# Mutating a nanobody against a bacterial L,D-transpeptidase

Our target is a bacterial L,D-transpeptidase: MGFLKDVIDKSYSKRVLFVNKKDQRLRLISQGKVYGEFYVTTARSGQTTISCDCKVGGKFRNIVLRGISRSYAKPVSYWIETTKYSYLFGVHDASWRKNFGTHRFLEDGSLGCINMHLKDIITVYNFVSPGDWFIIR

Our starting binder is a nanobody, numbered sequentially along its chain: QVQLQESGGGLVQAGGSLRLSCAASGYTSRIKGYGWYRQAPGKEREFVAAIYPFNITEYADSVKGRFTISRDNAKNTVYLQMNSLKPEDTAVYYCAAQLSMLSGKLYWGQGTQVTVSS

Predicted structure:
């Protein structure tokens, strides 16, 4: 895959957290090798999960994500953000979501963040450090 | 200190349109999102719309399809375009700002009155 080559090339300098919105997968890459592949759910129709060649920023445990709507309060166990969009955008577990990585994300996907299963984000959280590549395409 | 100033309220006939503006000042580089709430007499303040970076938006069901939130980052200004207005849209409209999704704190403007007559 042509886009994967530049992502693979980046993996020789730092670990890569790579999210591909088209196939709804998150991949962990280091030294040209894929260490894990996980289902994610990104933004539904009418919303946007950003694209960026960014860096991993803050990592937090056991937080409540809050929006401007008072009814939006999402307890999450793991949070990983980009340095560019700290306190706004990230990858987190989503206990309210049953299925990940399906084409149904256009109907029932997120409002913008990248959702993944708790068991999977534990692996991702332990793999990446601040300053690693966080690439969303 | 974040300061928010709403404008654009007024009296309008049912079916009409109005555009609200909210100018932000102070600590504007820290603002992660803007929103609008409204409060009718004797009622609790209720969520109307929100906008985040990259035009990620959220709307209350009661206004979806009729209201559009937008922003001009160069002017630190957020807008609420209100179309197909109904008498039940009558309220004081408040601009809100959020500095972090890890906090529930909202910063509020003073409000602007919107009155929709039949």
């Amino acid at each position: 895959m042509g886009f994967l080559k530049d992502v693979i090339d980046k993996s020789y300098s730092k670990r890569v957290l790579f999210v591909n919105k088209k196939d709804q997968r998150l991949r962990l890459i280091s030294q040209g090798k894929v260490y894990g592949e996980f289902y994610v759910t990104t933004a539904r129709s009418g919303q946007t999960t950003i694209s960026c060649d960014c860096k991993v920023g803050g990592k937090f445990r056991n937080i409540v994500l809050r929006g401007i709507s008072r009814s939006y309060a999402k307890p999450v166990s793991y949070w990983i953000e980009t340095t560019k969009y700290s306190y706004l955008f990230g990858v987190h577990d989503a206990s309210w979501r049953k299925n990940f990585g399906t084409h149904r994300f256009l109907e029932d996907g997120s409002l913008g963040c990248i959702n993944m299963h708790l068991k999977d984000i534990i692996t991702v959280y332990n793999f990446v450090s601040p300053g690693d590549w966080f690439i969303i395409r | 200190q974040v300061q928010l100033q709403e404008s654009g309220g007024g009296l309008v006939q049912a079916g009409g349109s109005l555009r609200l503006s909210c100018a932000a000042s102070g600590y504007t580089s820290r603002i992660k999102g803007y929103g609008w709430y409204r409060q009718a007499p004797g009622k609790e303040r209720e969520f109307v719309a929100a906008i985040y970076p990259f035009n990620i938006t959220e709307y209350a069901d009661s206004v979806k399809g009729r209201f559009t939130i937008s922003r001009d980052n160069a002017k630190n200004t957020v807008y609420l375009q209100m179309n197909s207005l109904k008498p039940e849209d009558t309220a004081v409209y408040y601009c809100a700002a959020q500095l972090s999704m890890l906090s529930g704190k909202l910063y509020w403007g003073q409000g602007t009155q919107v009155t929709v007559s039949s």

Every structure and every change in binding here is computed rather than measured.

Round 1. With Pro53Tyr/Thr57His in place, predicted binding is about the same as for our first reference, the starting nanobody. Both positions lie in CDR2. Proline rests against the target's Leu88, and the larger tyrosine reaches Tyr85 as well. Meanwhile, position 57 loses its backbone hydrogen bond to the target's Gln47. Gain and loss may cancel, and we keep the reference.

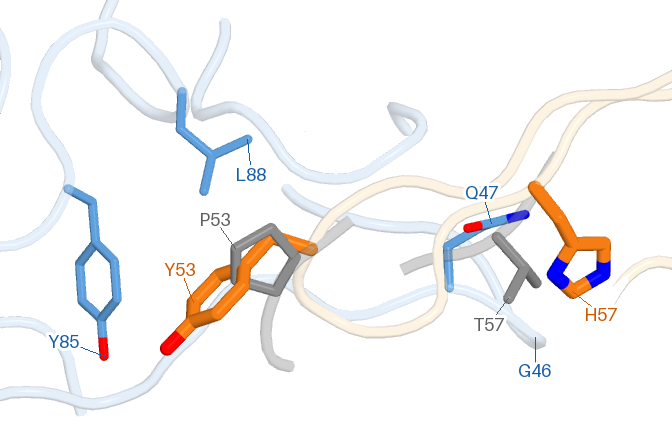
Pro53Tyr/Thr57His with target Gly46, Gln47, Tyr85 and Leu88, showing old side chains in gray, new ones in orange and target residues in blue. These views use one predicted model apiece and draw its polar contacts as dashes; the text counts only contacts that most of the models share.

Round 2. The Tyr52Ile/Ser100Asp variant is expected to bind less tightly than the reference, and it has no reliable modelled pose. In CDR2, Tyr52 lies against the target's Ile68 and Leu88 and hydrogen-bonds to the Ile68 backbone, whereas Ser100 in CDR3 only grazes the target's Tyr87. Losing the ring and hydroxyl is a plausible cause, but the new charge could also contribute.

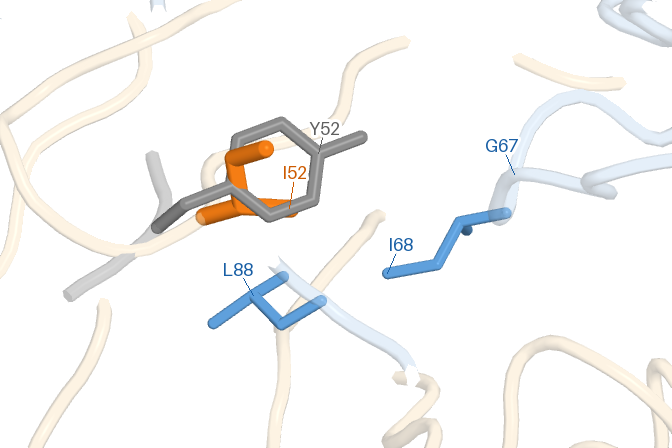
Tyr52Ile with target Gly67, Ile68 and Leu88.

Round 3. Under Tyr34Leu/Leu106Val, predicted binding is preserved. Position 34, in CDR1, only skims the target's Ile68 with either side chain. In CDR3, Leu106 leans on that same isoleucine, and the shorter valine makes no lasting contact. That contact appears dispensable here, and the reference stands.

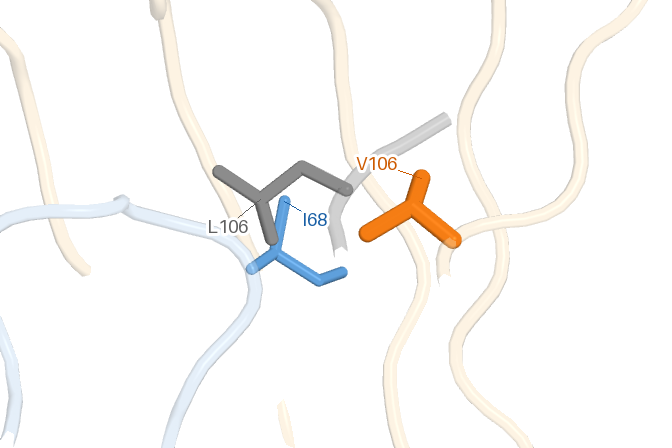
Leu106Val with target Ile68.

Round 4. With Lys32Phe/Pro53Ile in place, predicted binding is stronger than for the reference. In CDR1, Lys32 hardly meets the target's Ser86 and Leu88, while phenylalanine settles against Leu88. Ile53 keeps proline's contact with Leu88 and adds the target's Tyr85, and the binder's Gln98 gains a hydrogen bond to the target's Ile68 backbone. Nonpolar side chains probably suit this hydrophobic patch, though we cannot divide the credit between the mutations. We carry both into the new reference.

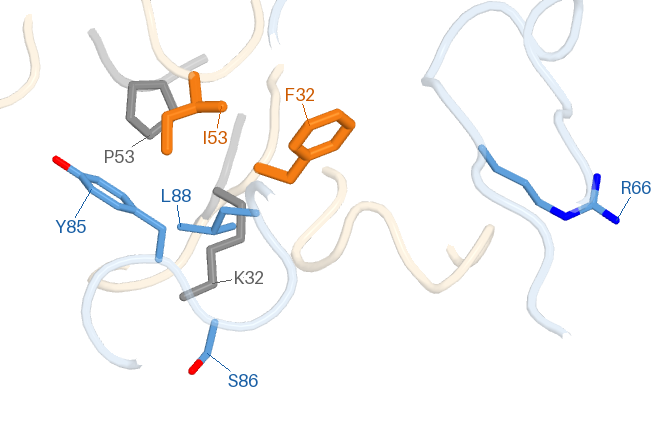
Lys32Phe/Pro53Ile with target Arg66, Tyr85, Ser86 and Leu88.

Round 5. The Asn55Asp variant is expected to bind as well as the reference. Although position 55 belongs to CDR2, neither side chain stays in touch with the target, so the added charge presumably has little to act on. We keep asparagine.

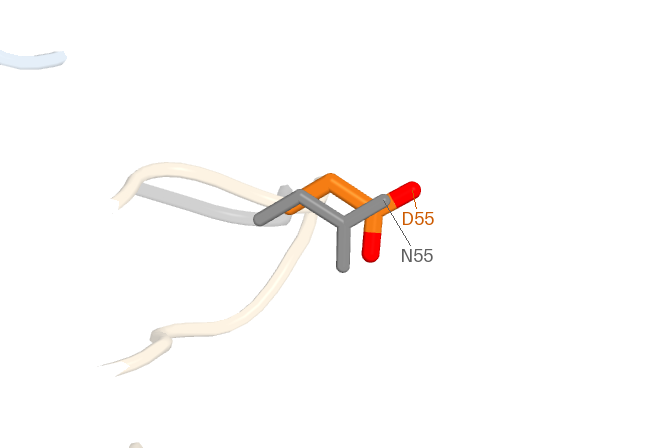
Asn55Asp, with no target residue close enough to be drawn.

Round 6. Under Glu58Asp, predicted binding is improved. Glu58, in CDR2, hydrogen-bonds to the target's Ser69, and the shorter aspartate gives that up and merely brushes Gln47. The local contacts therefore do not explain the gain. Elsewhere, the binder's Arg30 and framework Tyr37 gain hydrogen bonds to the backbones of target Ser86 and Arg70, respectively, so the nanobody may be seated a little better. This becomes our reference.

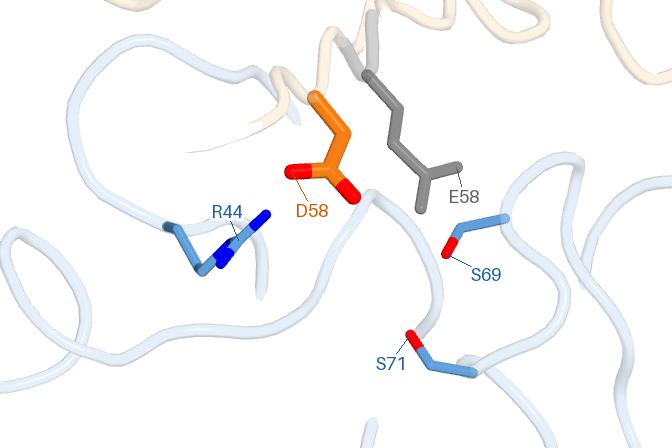
Glu58Asp with target Arg44, Ser69 and Ser71.

Round 7. With Phe32Lys/Ile53Ser in place, predicted binding is far weaker than for the reference. Both original side chains press against the target's Leu88. Lysine scarcely reaches it, and serine sits by the target's Arg44 and Gln47 instead. The binder's Arg30 also loses its hydrogen bond, and its Phe54 leaves the target's Phe89. Removing the nonpolar cover from Leu88 seems to unsettle this whole side of the interface.

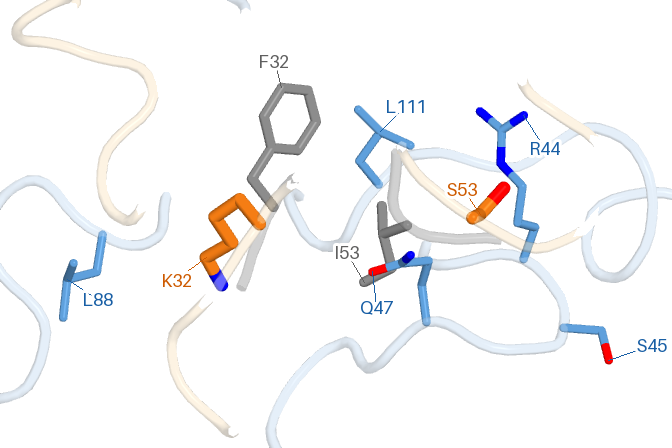
Phe32Lys/Ile53Ser, with the old binder laid onto the new pose, and target Arg44, Ser45, Gln47, Leu88 and Leu111.

Round 8. The Tyr34Phe/Ser103Asp variant is expected to bind about as tightly as the reference. Position 34 remains at the fringe of the target's Ile68, and position 103, in CDR3, at the fringe of its Arg66. An aspartate near an arginine might suggest a salt bridge, but none appears in the model. The reference is unchanged.

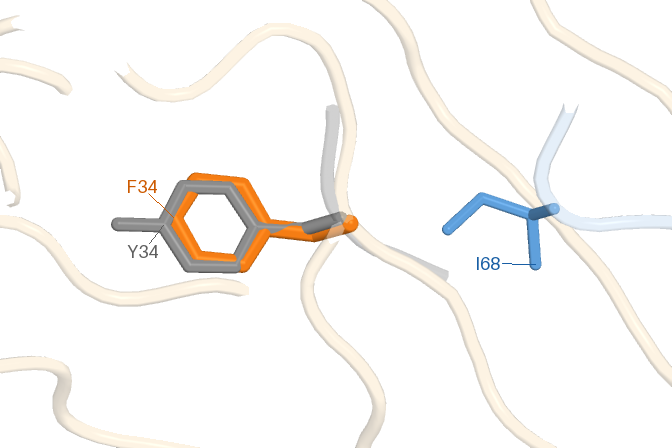
Tyr34Phe with target Ile68.

Round 9. Under Ala50Ile/Gln98Met, predicted binding is severely impaired, and no dependable pose emerges. Ala50, in CDR2, sits against the target's Ile68, where a larger side chain may not fit. Gln98, in CDR3, hydrogen-bonds to the backbones of target Arg66 and Ile68. Methionine has a similar length but lacks the amide for such bonds. Either mutation could account for the loss.

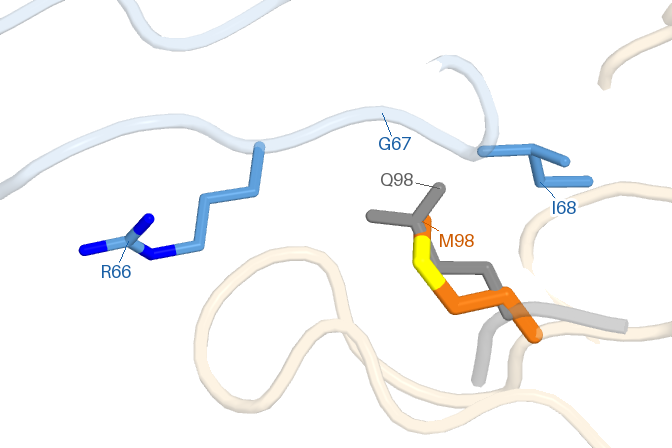
Gln98Met with target Arg66, Gly67 and Ile68.

Round 10. With Phe32Ile in place, predicted binding is weaker than for the reference. Isoleucine still contacts the target's Leu88, and the binder's Met101 even gains contacts. However, the binder's Arg30 loses its bond to target Ser86, and its Tyr52 and Phe54 let go of target Gly67 and Phe89. This single mutation suggests that being hydrophobic is not enough at position 32, and that the ring's size or shape helps hold the neighboring contacts.

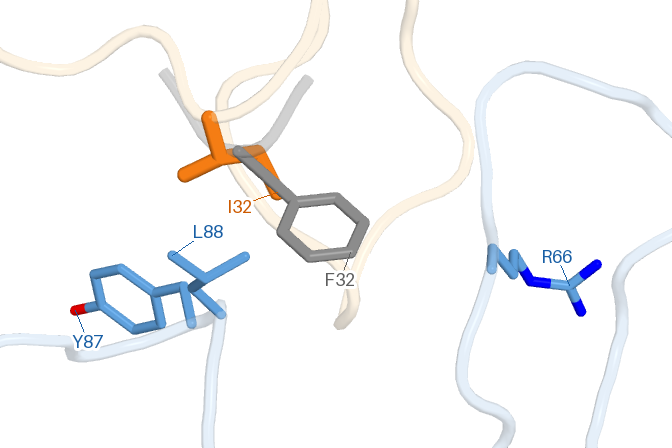
Phe32Ile with target Arg66, Tyr87 and Leu88.

Round 11. The Tyr52Gly/Phe54Leu variant is expected to bind far less tightly than the reference, with no trustworthy pose. Two CDR2 rings go at once. Tyr52 covers the target's Gly67 and Ile68 and bonds to the backbone there, while Phe54 nestles among the target's Ile50, Tyr85 and Phe89. Glycine probably leaves a cavity and leucine may fill its site less well, but we cannot separate the effects.

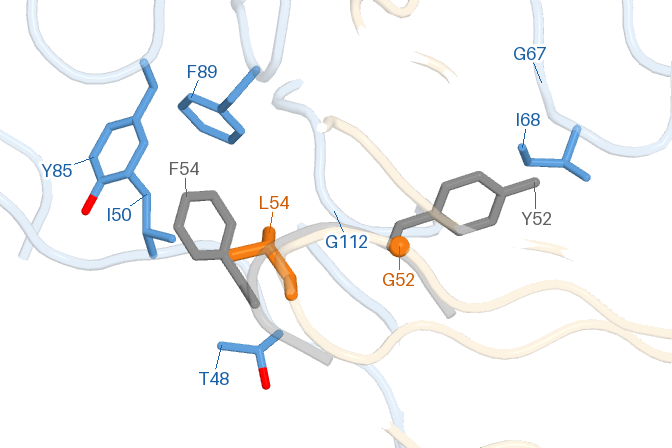
Tyr52Gly/Phe54Leu with target Thr48, Ile50, Gly67, Ile68, Tyr85, Phe89 and Gly112.

Round 12. Under Tyr52Phe, predicted binding is impaired. Here only the hydroxyl is removed. The ring still lies against the target's Gly67 and Ile68, but the hydrogen bond to the Ile68 backbone disappears, as does the one from binder Arg30 to target Ser86. We can infer that tyrosine contributes a polar anchor as well as an aromatic surface.

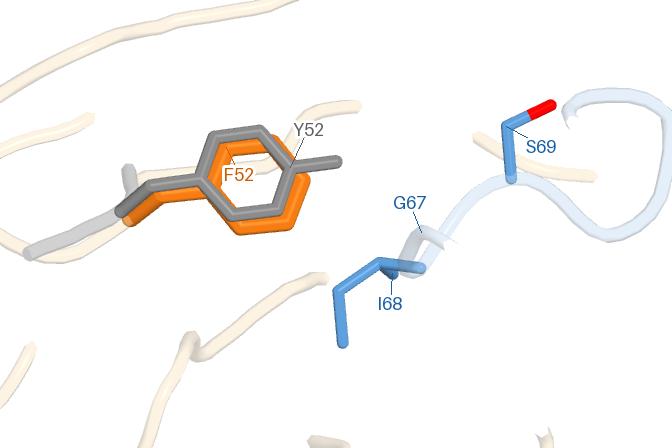
Tyr52Phe with target Gly67, Ile68 and Ser69.

Round 13. With Tyr34Ser in place, predicted binding is about the same as for the reference. Serine, like tyrosine, makes only glancing contact with the target's Ile68. Leucine and phenylalanine were also tolerated here in paired mutations, so position 34 seems to ask little of its side chain. We keep tyrosine.

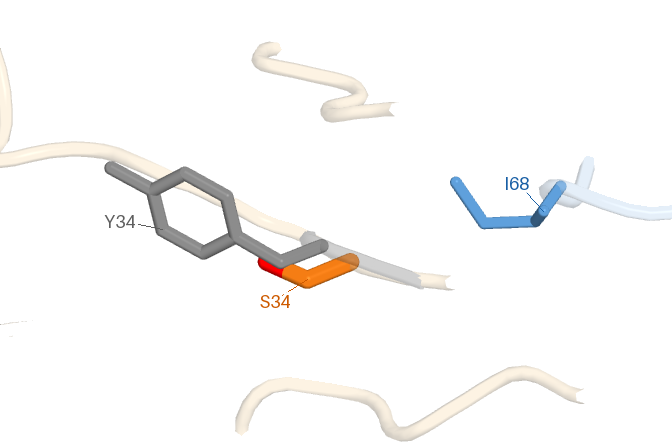
Tyr34Ser with target Ile68.

Round 14. The Ser29Asp/Arg30His variant is expected to bind more tightly than the reference. Both positions are in CDR1, and position 29 stays clear of the target before and after. His30 retains arginine's hydrogen bond to the target's Ser86 backbone and also lays its ring against Tyr85 and Leu88. That combination is the likelier source of the gain, though neither mutation is tested alone. Both enter the new reference.

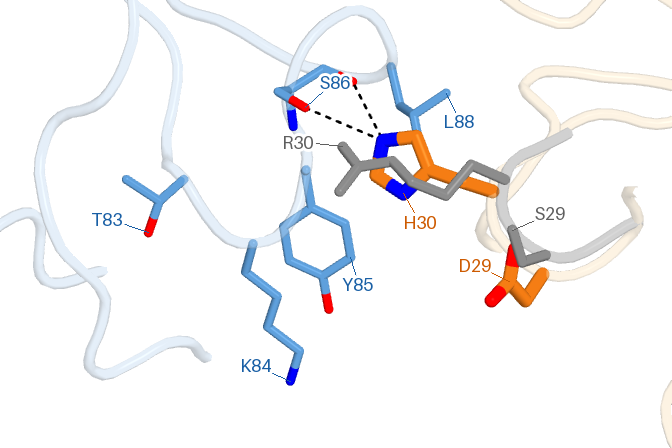
Ser29Asp/Arg30His with target Thr83, Lys84, Tyr85, Ser86 and Leu88.

Round 15. Under Gln98Tyr/Gly104Tyr, predicted binding is greatly impaired, and the pose becomes uncertain. In the reference, Gln98 bonds to the backbones of target Arg66 and Ile68, and the backbone of Gly104 bonds to target Arg70. Two bulky rings in CDR3 could crowd this close approach, and replacing glycine may also restrict the loop's shape.

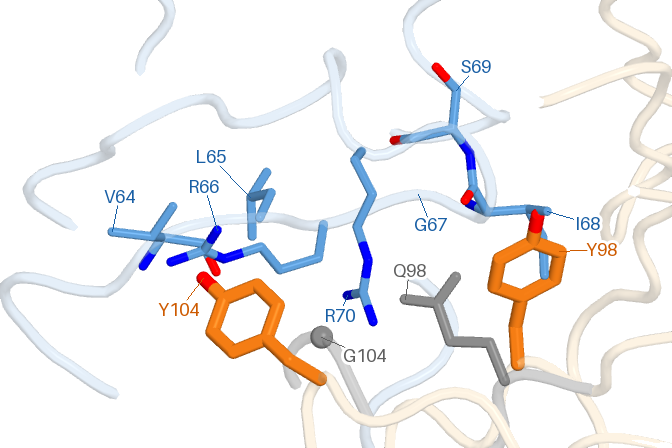
Gln98Tyr/Gly104Tyr, with the variant laid onto the earlier design's pose, and target residues Val64 through Arg70.

Round 16. With Tyr52Trp/Ser103Thr in place, predicted binding is far weaker than for the reference, and the model settles on no convincing pose. Tyr52 fits against the target's Gly67, Ile68 and Leu111, while Ser103 is only marginally in contact with target Arg66. Since position 103 tolerated aspartate, suspicion falls on tryptophan, which is bulkier than tyrosine and lacks its hydroxyl.

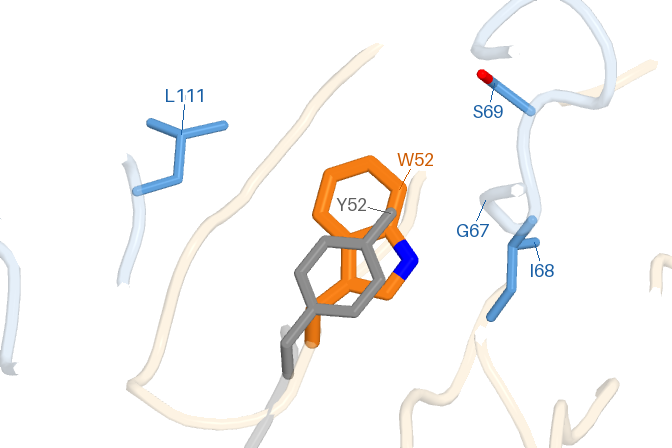
Tyr52Trp with target Gly67, Ile68, Ser69 and Leu111.

Round 17. The Ile31Lys/Asp58Asn variant is expected to bind less tightly than the reference. Position 31, in CDR1, just grazes the target's Leu88 either way, and position 58 loses a faint contact with target Ser69. The clearer change is at the binder's His30, which loses its hold on target Tyr85, Ser86 and Leu88. The neighboring lysine may disturb CDR1, but the mutated residues' own contacts do not settle the cause.

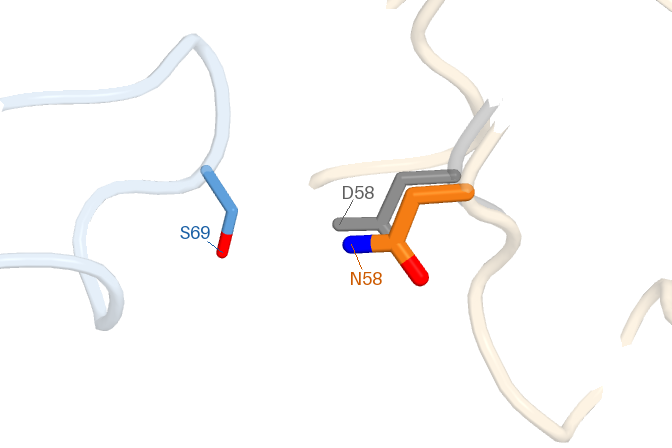
Asp58Asn with target Ser69.

The best design overall is the reference from round 14. It carries Ser29Asp/Arg30His/Lys32Phe/Pro53Ile/Glu58Asp, has a confidently modelled interface, and is predicted to bind far more tightly than the starting nanobody.

Its sequence is: QVQLQESGGGLVQAGGSLRLSCAASGYTDHIFGYGWYRQAPGKEREFVAAIYIFNITDYADSVKGRFTISRDNAKNTVYLQMNSLKPEDTAVYYCAAQLSMLSGKLYWGQGTQVTVSS

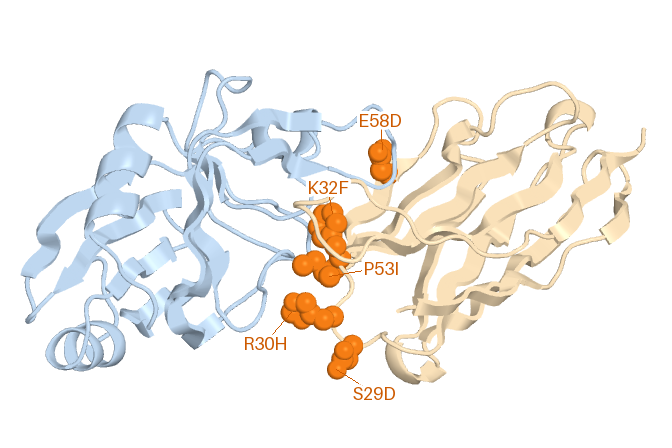
The whole final complex, with the target in pale blue, the binder in pale orange and side chains that differ from the start as orange spheres.

So what does this target want from a binder? Along its Arg66 to Arg70 stretch, the predictions favor close packing combined with hydrogen bonds to the backbone. The binder's Tyr52, Gln98 and Tyr37 supply those bonds, with Phe47 and a small Ala50 lying against the target's Ile68. Tyr52 has the clearest support, since even removing its hydroxyl weakens predicted binding. The evidence for keeping Ala50, Gln98 and Gly104 comes from paired mutations.

Around the target's Tyr85, Leu88 and Phe89, the predictions favor rings and nonpolar side chains: the binder's Phe32, Ile53 and Phe54, along with His30, which also bonds to the target's Ser86 backbone. In CDR3, Met101 and Leu102 meet a largely hydrophobic surface that includes the target's Trp79, although neither is tested by mutation. Aspartate is favored over glutamate at binder position 58, for reasons that seem indirect.

Binder positions 34 and 55 look permissive and bring no predicted gain. What the predictions advise against is replacing Tyr52, trading Phe32 for isoleucine, swapping the nonpolar pair over the target's Leu88 for polar residues, and adding bulk where the nanobody lies close to the target's backbone.